# Design review: a minibinder for molybdenum cofactor sulfurase

The target was a bacterial molybdenum cofactor sulfurase, possibly a single domain of it.

Target sequence: MEYHGLLVLFTVKLLHIYISPEHNYFGHHGKPPGEAPMIEVDEVECVAEKGLVGDRFFGWKEDYKGQVTFFAHEVYERLCEQFQIMGVPPSIFRRNIITKGVDLNTLIGQEFEVQGVRFLGMCECSPCYWMDQAFAEGAEAAMKNNGGLRAKVLSTGALSKES

Starting binder: MTEEEKYLEELGIEMAPIFEKLKPIYKKLIKKKGSLEKALKAVKKHMEDEGYPEEAWQIMKKLMRKEFGNQ

This is the structural model for those sequences.
């Protein structure tokens, strides 16, 4: 009988934390159309069952599986090298938490803890065709199986960038 | 008119110029995917991933079918 325990990620580093205050949208009722930026923050409050305070998906839907998204800095580095791209920040991928030192795919279906905050890994954050426009031609294919992690927030607490 | 009808009309007006900018990208996507229906599936996923409202997706679907579908 396997017990589903909590995996405490003592060695993972959070290199960047990004939030976007609004969804991308075409405009609506007195609001201009536009792309909402991803804003880098030093610290973010996670709220159980809701997500990241200040992020576009905070309280989005009951039981939403993408309350927070993670992306591996190692994958970002590999993609930049593969496509010979410099000067593009990891925020181009529009994920919230950029990690170093963990294989995010191992966290699918796993309860895990980072900096005292608990999460449940739900599924891969699958890449979409827009990556070819935003990053480089062929990026969607190159991100296959490495698009990041969608997770639920299980406990309330703060995450901070590692300095 | 109803509040819903007013909202949808305004959303469609606002989306039209954005759709014009997206046409070359969508034309390329249709070619890459091999059909309009496969491209629509990819656009739907992207719009859902970015949190666009369902109404915006329905309008975009209609615009793409009008522009790239059978007359």
């Amino acid at each position: 009988m396997e017990y589903h325990g909590l995996l405490v990620l003592f060695t993972v580093k959070l290199l960047h934390i990004y939030i976007s205050p609004e969804h991308n949208y075409f405009g609506h009722h007195g609001k201009p159309p536009g792309e909402a930026p991803m804003i880098e923050v030093d610290e973010v409050e996670c709220v159980a069952e809701k997500g990241l305070v200040g992020d576009r998906f905070f309280g989005w839907k009951e039981d939403y599986k993408g309350q927070v998204t993670f992306f591996a800095h190692e994958v970002y580095e590999r993609l930049c090298e593969q496509f010979q791209i410099m000067g593009v920040p990891p925020s181009i991928f529009r994920r919230n938490i950029i990690t170093k030192g963990v294989d995010l795919n191992t966290l699918i279906g796993q309860e895990f803890e980072v900096q005292g905050v608990r999460f449940l890994g739900m599924c891969e954050c699958s890449p979409c065709y827009w990556m070819d426009q935003a990053f480089a031609e062929g990026a969607e294919a190159a991100m296959k199986n490495n698009g990041g992690l969608r997770a639920k927030v299980l406990s309330t607490g703060a995450l901070s960038k590692e300095s | 008119m109803t509040e819903e009808e007013k909202y949808l009309e305004e959303l469609g007006i606002e989306m039209a110029p954005i759709f014009e900018k997206l046409k070359p990208i969508y034309k390329k996507l249709i070619k890459k995917k091999g059909s309009l229906e496969k491209a629509l599936k990819a656009v739907k996923k992207h719009m859902e991933d970015e949190g666009y409202p369902e109404e915006a997706w329905q309008i975009m679907k209609k615009l793409m079918r009008k522009e790239f579908g059978n007359q």

All structures and binding outcomes here came from computation rather than experiment.

## Helix 2 and the neighboring face of helix 1

The first trial mutated the binder's glutamate 50 to glutamine. This helix 2 residue had formed salt bridges with the target's Arg56 and Arg94 and a hydrogen bond with its Asn24. The variant ranked lower than the starting design, which remained the baseline. It could not be placed reliably on the target, probably because a neutral amide cannot balance two arginines.

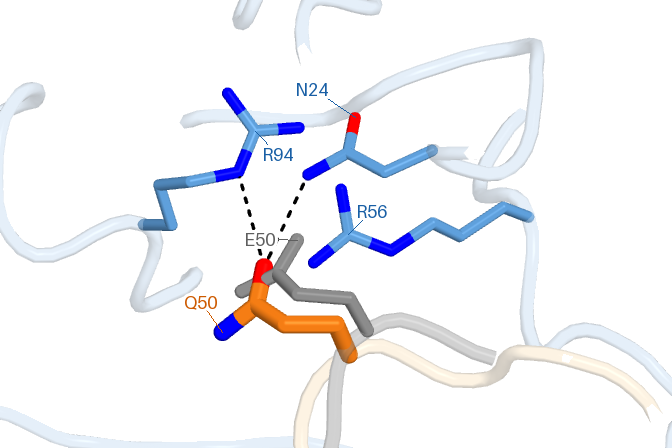
Glutamate 50 to glutamine near target Asn24, Arg56 and Arg94, with the old side chain gray, the new one orange and target residues blue. These views use one predicted model apiece and draw its polar contacts as dashes; the text follows the consensus of the predictions, so the two can differ.

Trial 2 changed leucine 29, which lay on helix 1 against the target's Tyr129, to tyrosine. The mutation was predicted to impair binding severely. No dependable binding mode emerged, and the larger ring may have crowded a space suited to leucine.

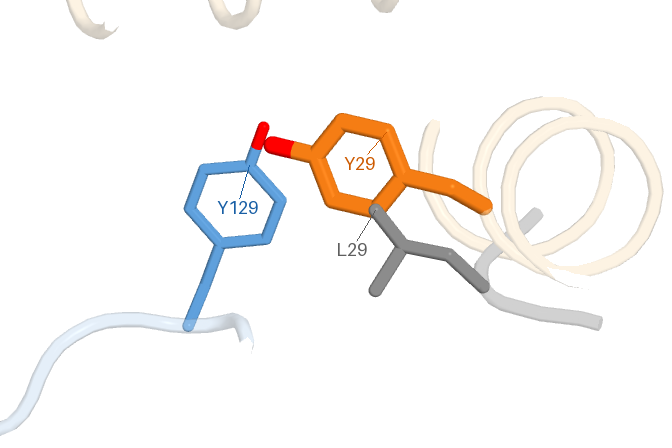
Leucine 29 to tyrosine beside target Tyr129.

Trial 3 combined glutamate 10 to glycine with histidine 46 to serine. Glu10 had only grazed the target's His29, whereas His46, on helix 2, had rested against its Cys128, Tyr129 and Trp130. The pair ranked lower, and its placement was uncertain. Either a helix loosened by glycine or the loss of the histidine ring could have been responsible.

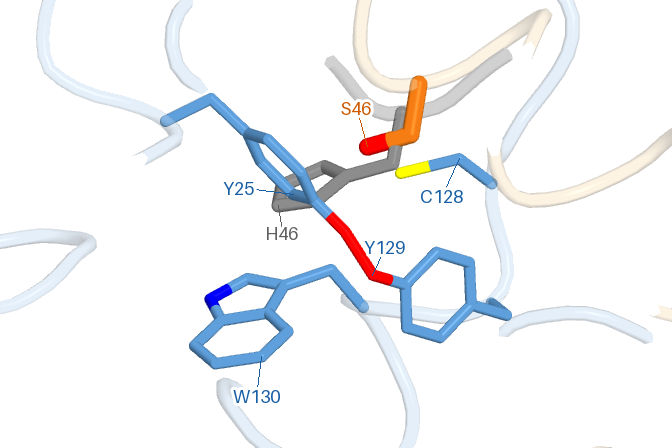
Histidine 46 to serine, with target Tyr25, Cys128, Tyr129 and Trp130.

In trial 4, aspartate 49 to threonine replaced a helix 2 residue that had paired with the target's Arg150. Predicted binding was impaired, with no trustworthy pose. Threonine presumably gave up the salt bridge while offering little surface in return.

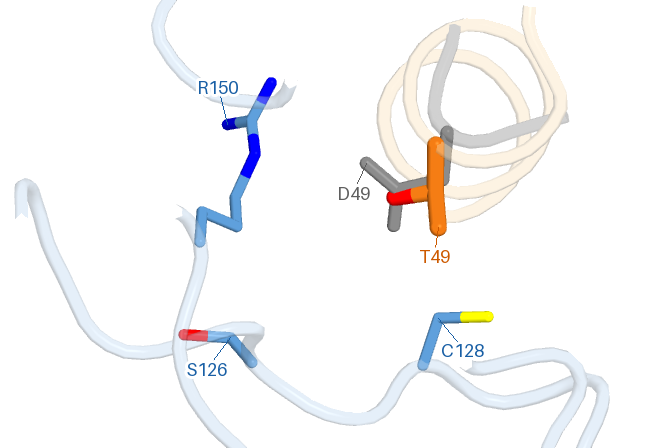
Aspartate 49 to threonine, with target Ser126, Cys128 and Arg150.

Trial 5 mutated glutamate 50, the partner of the target's Arg56 and Arg94, to leucine. This design ranked far below the baseline. Its position on the target was unresolved, consistent with a hydrocarbon side chain supplying neither charge nor hydrogen bonds.

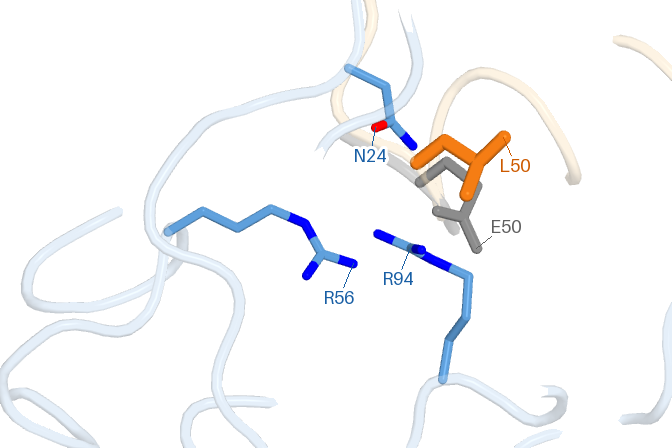
Glutamate 50 to leucine near target Asn24, Arg56 and Arg94.

Histidine 46 to valine, in trial 6, replaced the ring lying against the target's Cys128, Tyr129 and Trp130. A large impairment of binding was predicted, and no convincing complex formed. Like serine, valine is short and probably could not span the surface that histidine covered.

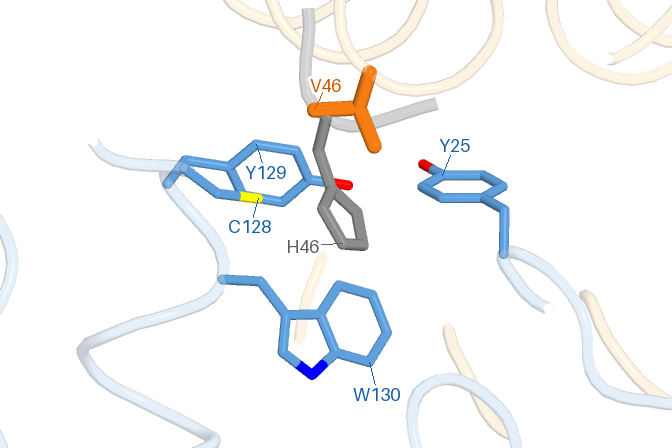
Histidine 46 to valine, with target Tyr25, Cys128, Tyr129 and Trp130.

Trial 7 paired glutamate 14 to phenylalanine with valine 43 to phenylalanine. Glu14, on helix 1, had touched the target's Gly27 and His28, and Val43, on helix 2, its Tyr129. The variant ranked much lower and lacked a reliable pose. Either bulky ring might have held the surfaces apart.

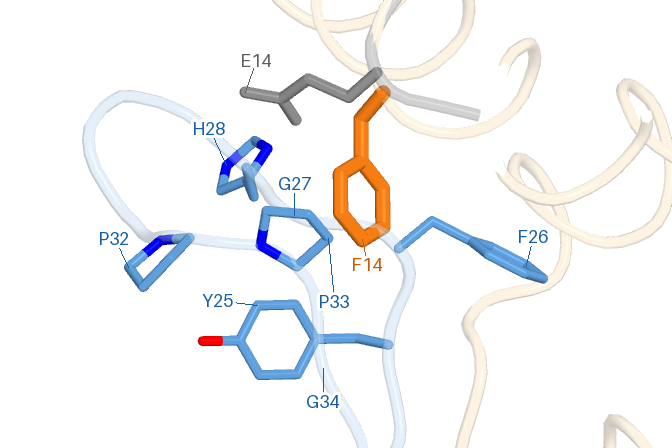
Glutamate 14 to phenylalanine, overlaid on the earlier design's pose, with target Tyr25, Phe26, Gly27, His28, Pro32, Pro33 and Gly34.

Trial 8 made two helix 1 mutations, tyrosine 7 to isoleucine and leucine 22 to isoleucine. Tyr7 had no consistent target contact, while Leu22 had leaned on the target's Trp130. Together they were predicted to impair binding. The pose was uncertain; branching close to the backbone may have disturbed packing, but neither mutation was tested alone.

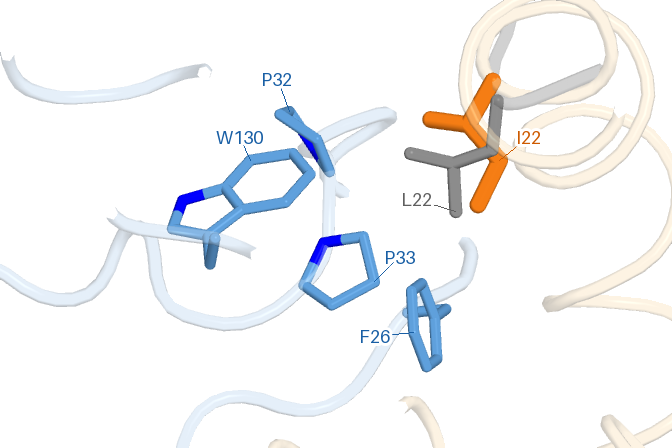
Leucine 22 to isoleucine, with target Phe26, Pro32, Pro33 and Trp130.

Trial 9 changed aspartate 49, the partner of the target's Arg150, to phenylalanine. The mutation was predicted to improve binding, and this design became the baseline. Phe49 packed against the target's Arg94, Arg95 and Cys125 and made a backbone hydrogen bond with its Arg56. The binder's Glu50 lost its salt bridge to that arginine, and its Lys45 a hydrogen bond to the target's Ser126 backbone. Burying a ring against cysteine and the hydrocarbon stems of arginines apparently outweighed these losses.

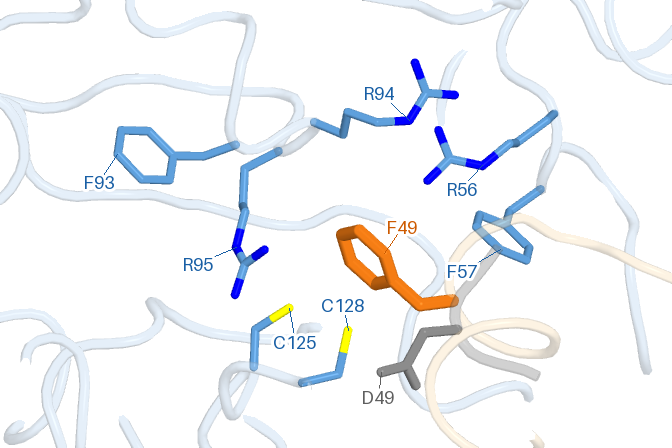
Aspartate 49 to phenylalanine among target Arg56, Phe57, Phe93, Arg94, Arg95, Cys125 and Cys128.

## The charged contacts

Trial 10 mutated lysine 21 to isoleucine and lysine 32 to asparagine, both on helix 1. Lys21 had brushed the target's Gly30 and Pro32, and Lys32 had formed salt bridges with its Asp132 and Glu137. The result ranked below the new baseline. Neither replacement held a target contact, although the binder's His46 and Glu50 gained hydrogen bonds. The lost salt bridges were a plausible cause, though not an isolated one.

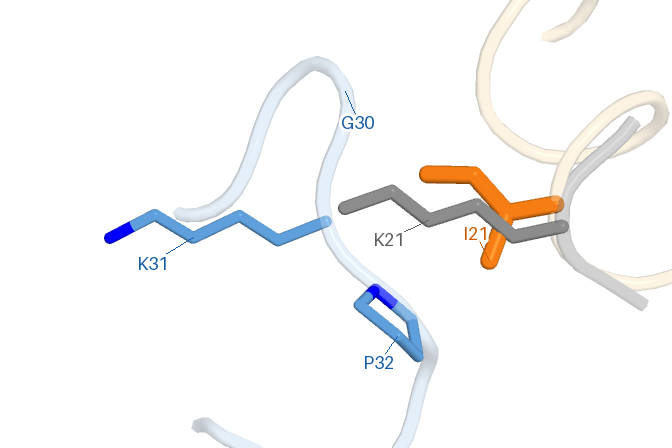
Lysine 21 to isoleucine near target Gly30, Lys31 and Pro32.

In trial 11, glutamate 50 to alanine shortened a residue that still had a salt bridge with the target's Arg94 and a backbone hydrogen bond with its Arg56. Predicted binding was greatly impaired, and the binder found no well-defined position. Alongside the glutamine and leucine results, this suggested that the negative charge mattered with or without Phe49.

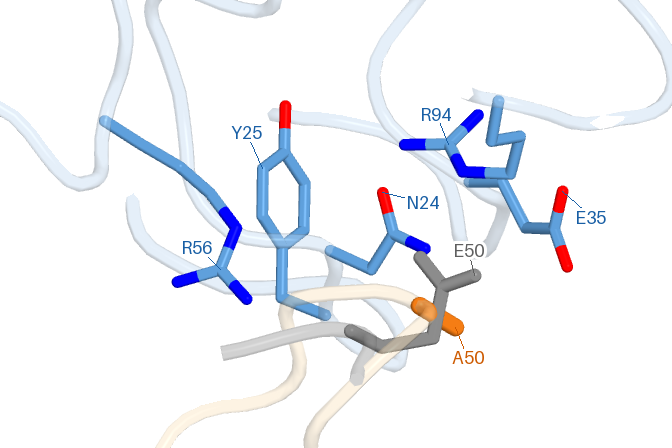
Glutamate 50 to alanine, with target Asn24, Tyr25, Glu35, Arg56 and Arg94.

## Around the target's aromatic residues

Trial 12 combined leucine 22 to asparagine with proline 53 to serine. Leu22 had by then contacted both Pro33 and Trp130 of the target, and Pro53, in the loop after helix 2, had touched its Phe26. The pair ranked higher and was carried forward. Asn22 kept only the tryptophan contact, and Ser53 had no persistent partner. These contacts did not explain the gain, and neither mutation could be credited alone.

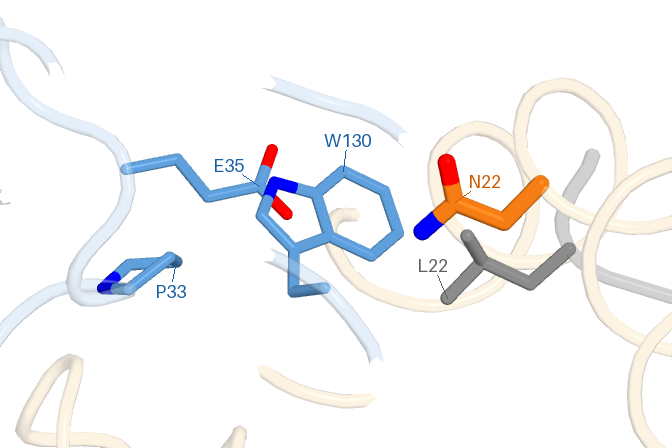
Leucine 22 to asparagine, with target Pro33, Glu35 and Trp130.

Trial 13 changed glutamate 14, now lying against the target's Tyr25, to alanine. Binding was predicted to improve, so the mutation joined the baseline. Ala14 touched both Tyr25 and Phe26 of the target. The binder's Met15 and Ser53 also engaged that tyrosine, and its Tyr52 reached the target's His23, while its Ile18 left the target's Pro33. A small, helix-favoring side chain probably let the aromatic loop settle closer.

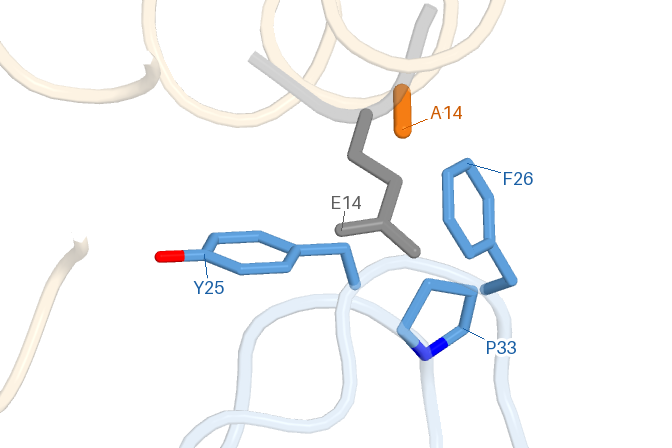
Glutamate 14 to alanine, with target Tyr25, Phe26 and Pro33.

Alanine 42 to isoleucine, in trial 14, enlarged a helix 2 residue that sat against the target's Tyr129. The design ranked far lower. Ile42 hardly reached the tyrosine, and the binder's Val43, Lys45 and His46 lost contacts with the target's Tyr129, Ser126 and Cys128, respectively. The added bulk seemed to push this stretch of helix away.

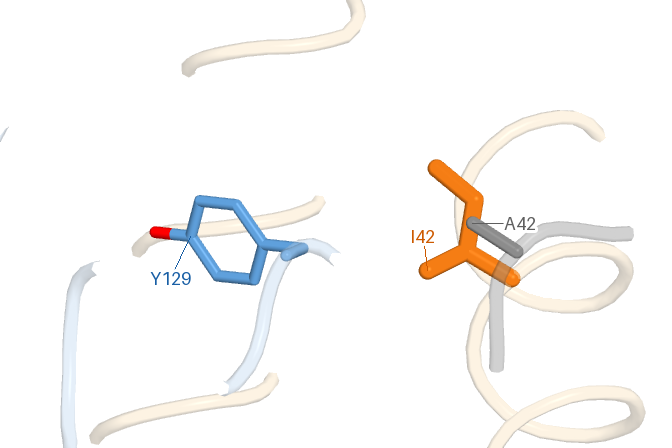
Alanine 42 to isoleucine beside target Tyr129.

Trial 15 paired phenylalanine 49 to glutamine with tyrosine 52 to threonine. Phe49 had covered the target's Arg94, Arg95 and Cys125, and the loop residue Tyr52 its His23 and Tyr25. The mutations were predicted to impair binding sharply. The binder shifted, with Gln49 hydrogen bonding to the target's Ser126 backbone and Thr52 only skimming its Tyr25 and Phe26. Removing both rings likely cost too much packing, though their shares could not be separated.

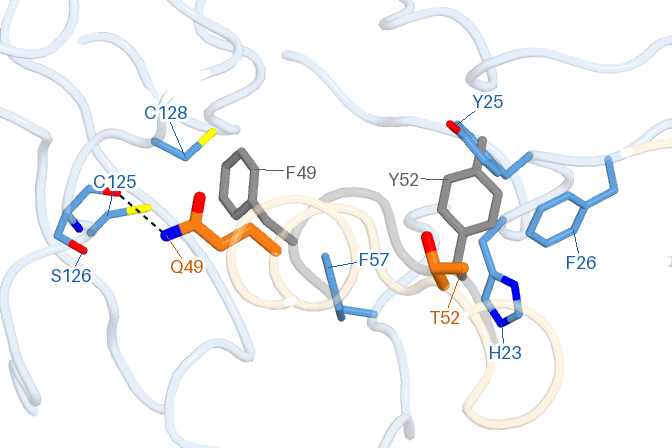
Phenylalanine 49 to glutamine and tyrosine 52 to threonine, with target His23, Tyr25, Phe26, Phe57, Cys125, Ser126 and Cys128.

Trial 16 mutated tyrosine 7 to arginine and asparagine 22 to glutamine. Tyr7 had come to rest on the target's Phe26, and Asn22 on its Trp130. This variant ranked lower. Gln22 preserved the tryptophan contact, but Arg7 found no stable partner, and the binder's Met15, Ser53 and Ala56 lost contacts with the target's Tyr25. A looser hold on that loop may have been the cause, whichever mutation produced it.

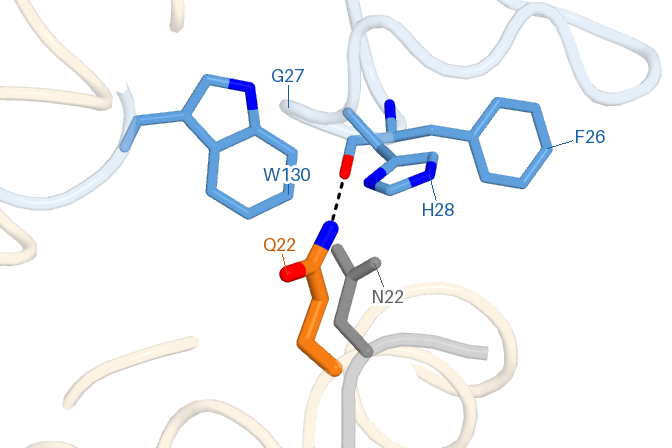
Asparagine 22 to glutamine, with target Phe26, Gly27, His28 and Trp130.

Trial 17 joined lysine 21 to arginine with serine 53 to alanine. Lys21 had no lasting target contact, while Ser53 had hydrogen bonded to the target's Tyr25. The prediction was for impaired binding. Neither new residue engaged the target, and the binder's Met15, Lys45 and Tyr52 each lost a contact. The missing hydroxyl offered one explanation, although Arg21 could have contributed.

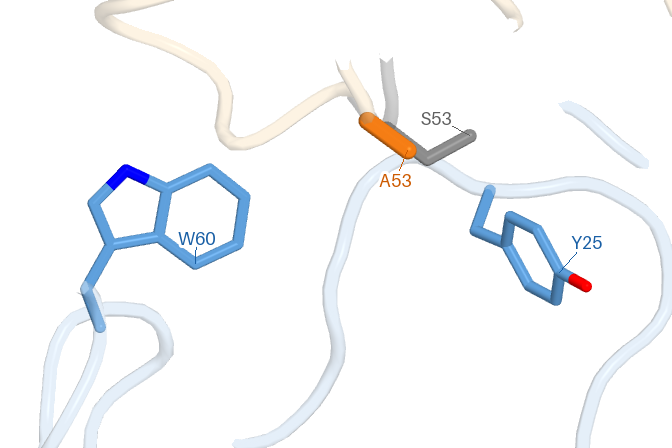
Serine 53 to alanine, with target Tyr25 and Trp60.

Trial 18 restored two starting residues, through phenylalanine 49 to aspartate and serine 53 to proline. Phe49 had packed on the target's Arg94, Arg95 and Cys125, and Ser53 had bonded to its Tyr25. The combination ranked below the baseline. Asp49 made only glancing contacts, while Pro53 touched the tyrosine without hydrogen bonding. The binder's Glu50 regained its salt bridge with the target's Arg56, but this apparently did not offset the losses.

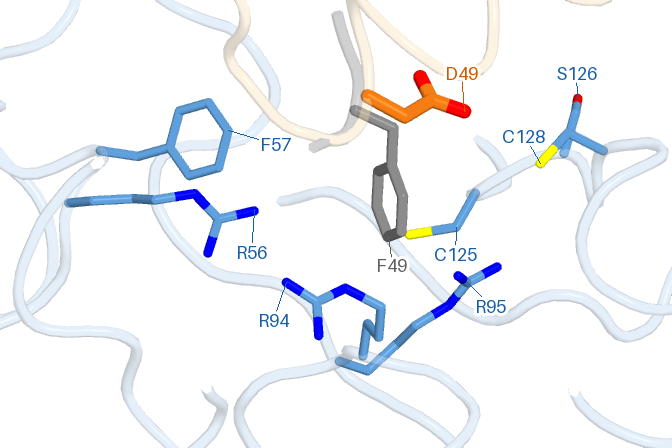
Phenylalanine 49 to aspartate, with target Arg56, Phe57, Arg94, Arg95, Cys125, Ser126 and Cys128.

## The acidic edge

Trial 19 changed lysine 32, then paired with the target's Asp132, to arginine. This mutation was predicted to impair binding. Arg32 kept that salt bridge and added one with the target's Glu140, but the binder's Tyr7, Met15 and Lys45 lost contacts with the target's Phe26, Tyr25 and Ser126, respectively. Accommodating the larger charged group may have strained the fit elsewhere.

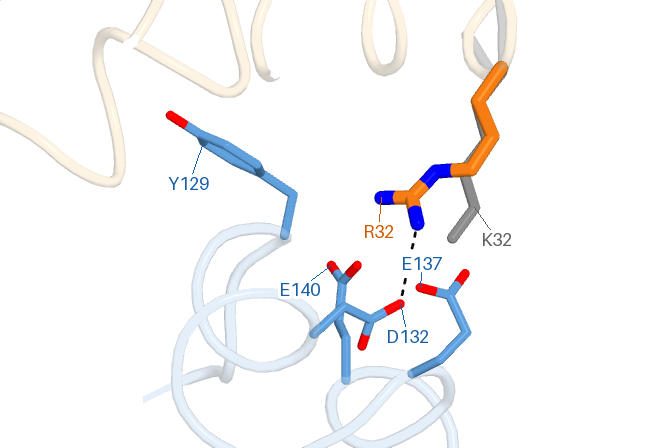
Lysine 32 to arginine, with target Tyr129, Asp132, Glu137 and Glu140.

## The resulting interface

The best design was the baseline set in trial 13, carrying glutamate 14 to alanine, leucine 22 to asparagine, aspartate 49 to phenylalanine and proline 53 to serine. It ranked far above the start, and its interface was predicted with confidence.

Final binder: MTEEEKYLEELGIAMAPIFEKNKPIYKKLIKKKGSLEKALKAVKKHMEFEGYSEEAWQIMKKLMRKEFGNQ

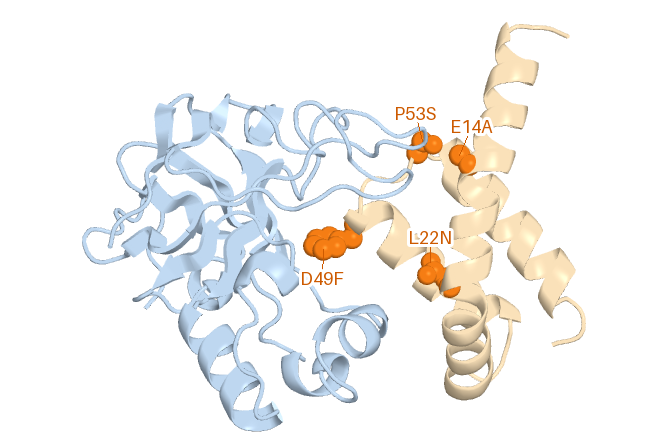
The whole final complex, with the target pale blue, the binder pale orange and side chains that differ from the start as orange spheres.

At the target's arginine-rich patch, the predictions favored an aromatic ring at binder position 49, packed against Arg94, Arg95 and Cys125, beside a glutamate at position 50 paired with Arg94. Every neutral replacement tried for that glutamate ranked lower.

Around the target's Tyr129 and Trp130, they favored histidine at binder position 46, leucine at 29 and small residues at 42 and probably 43. Shortening the histidine or adding bulk against the tyrosine was predicted to impair binding. At the target's nearby Asp132, lysine at binder position 32 was preferred to arginine.

The target's Tyr25 and Phe26 loop was best matched by alanine at binder position 14. Binder Tyr7, Tyr52 and a hydrogen-bonding Ser53 also held this loop, but their support, like that for Asn22 against the target's Trp130, came only from paired mutations. Overall, the predictions favored keeping both aromatic patches closely packed, and avoiding mutations that added a local contact while loosening either one.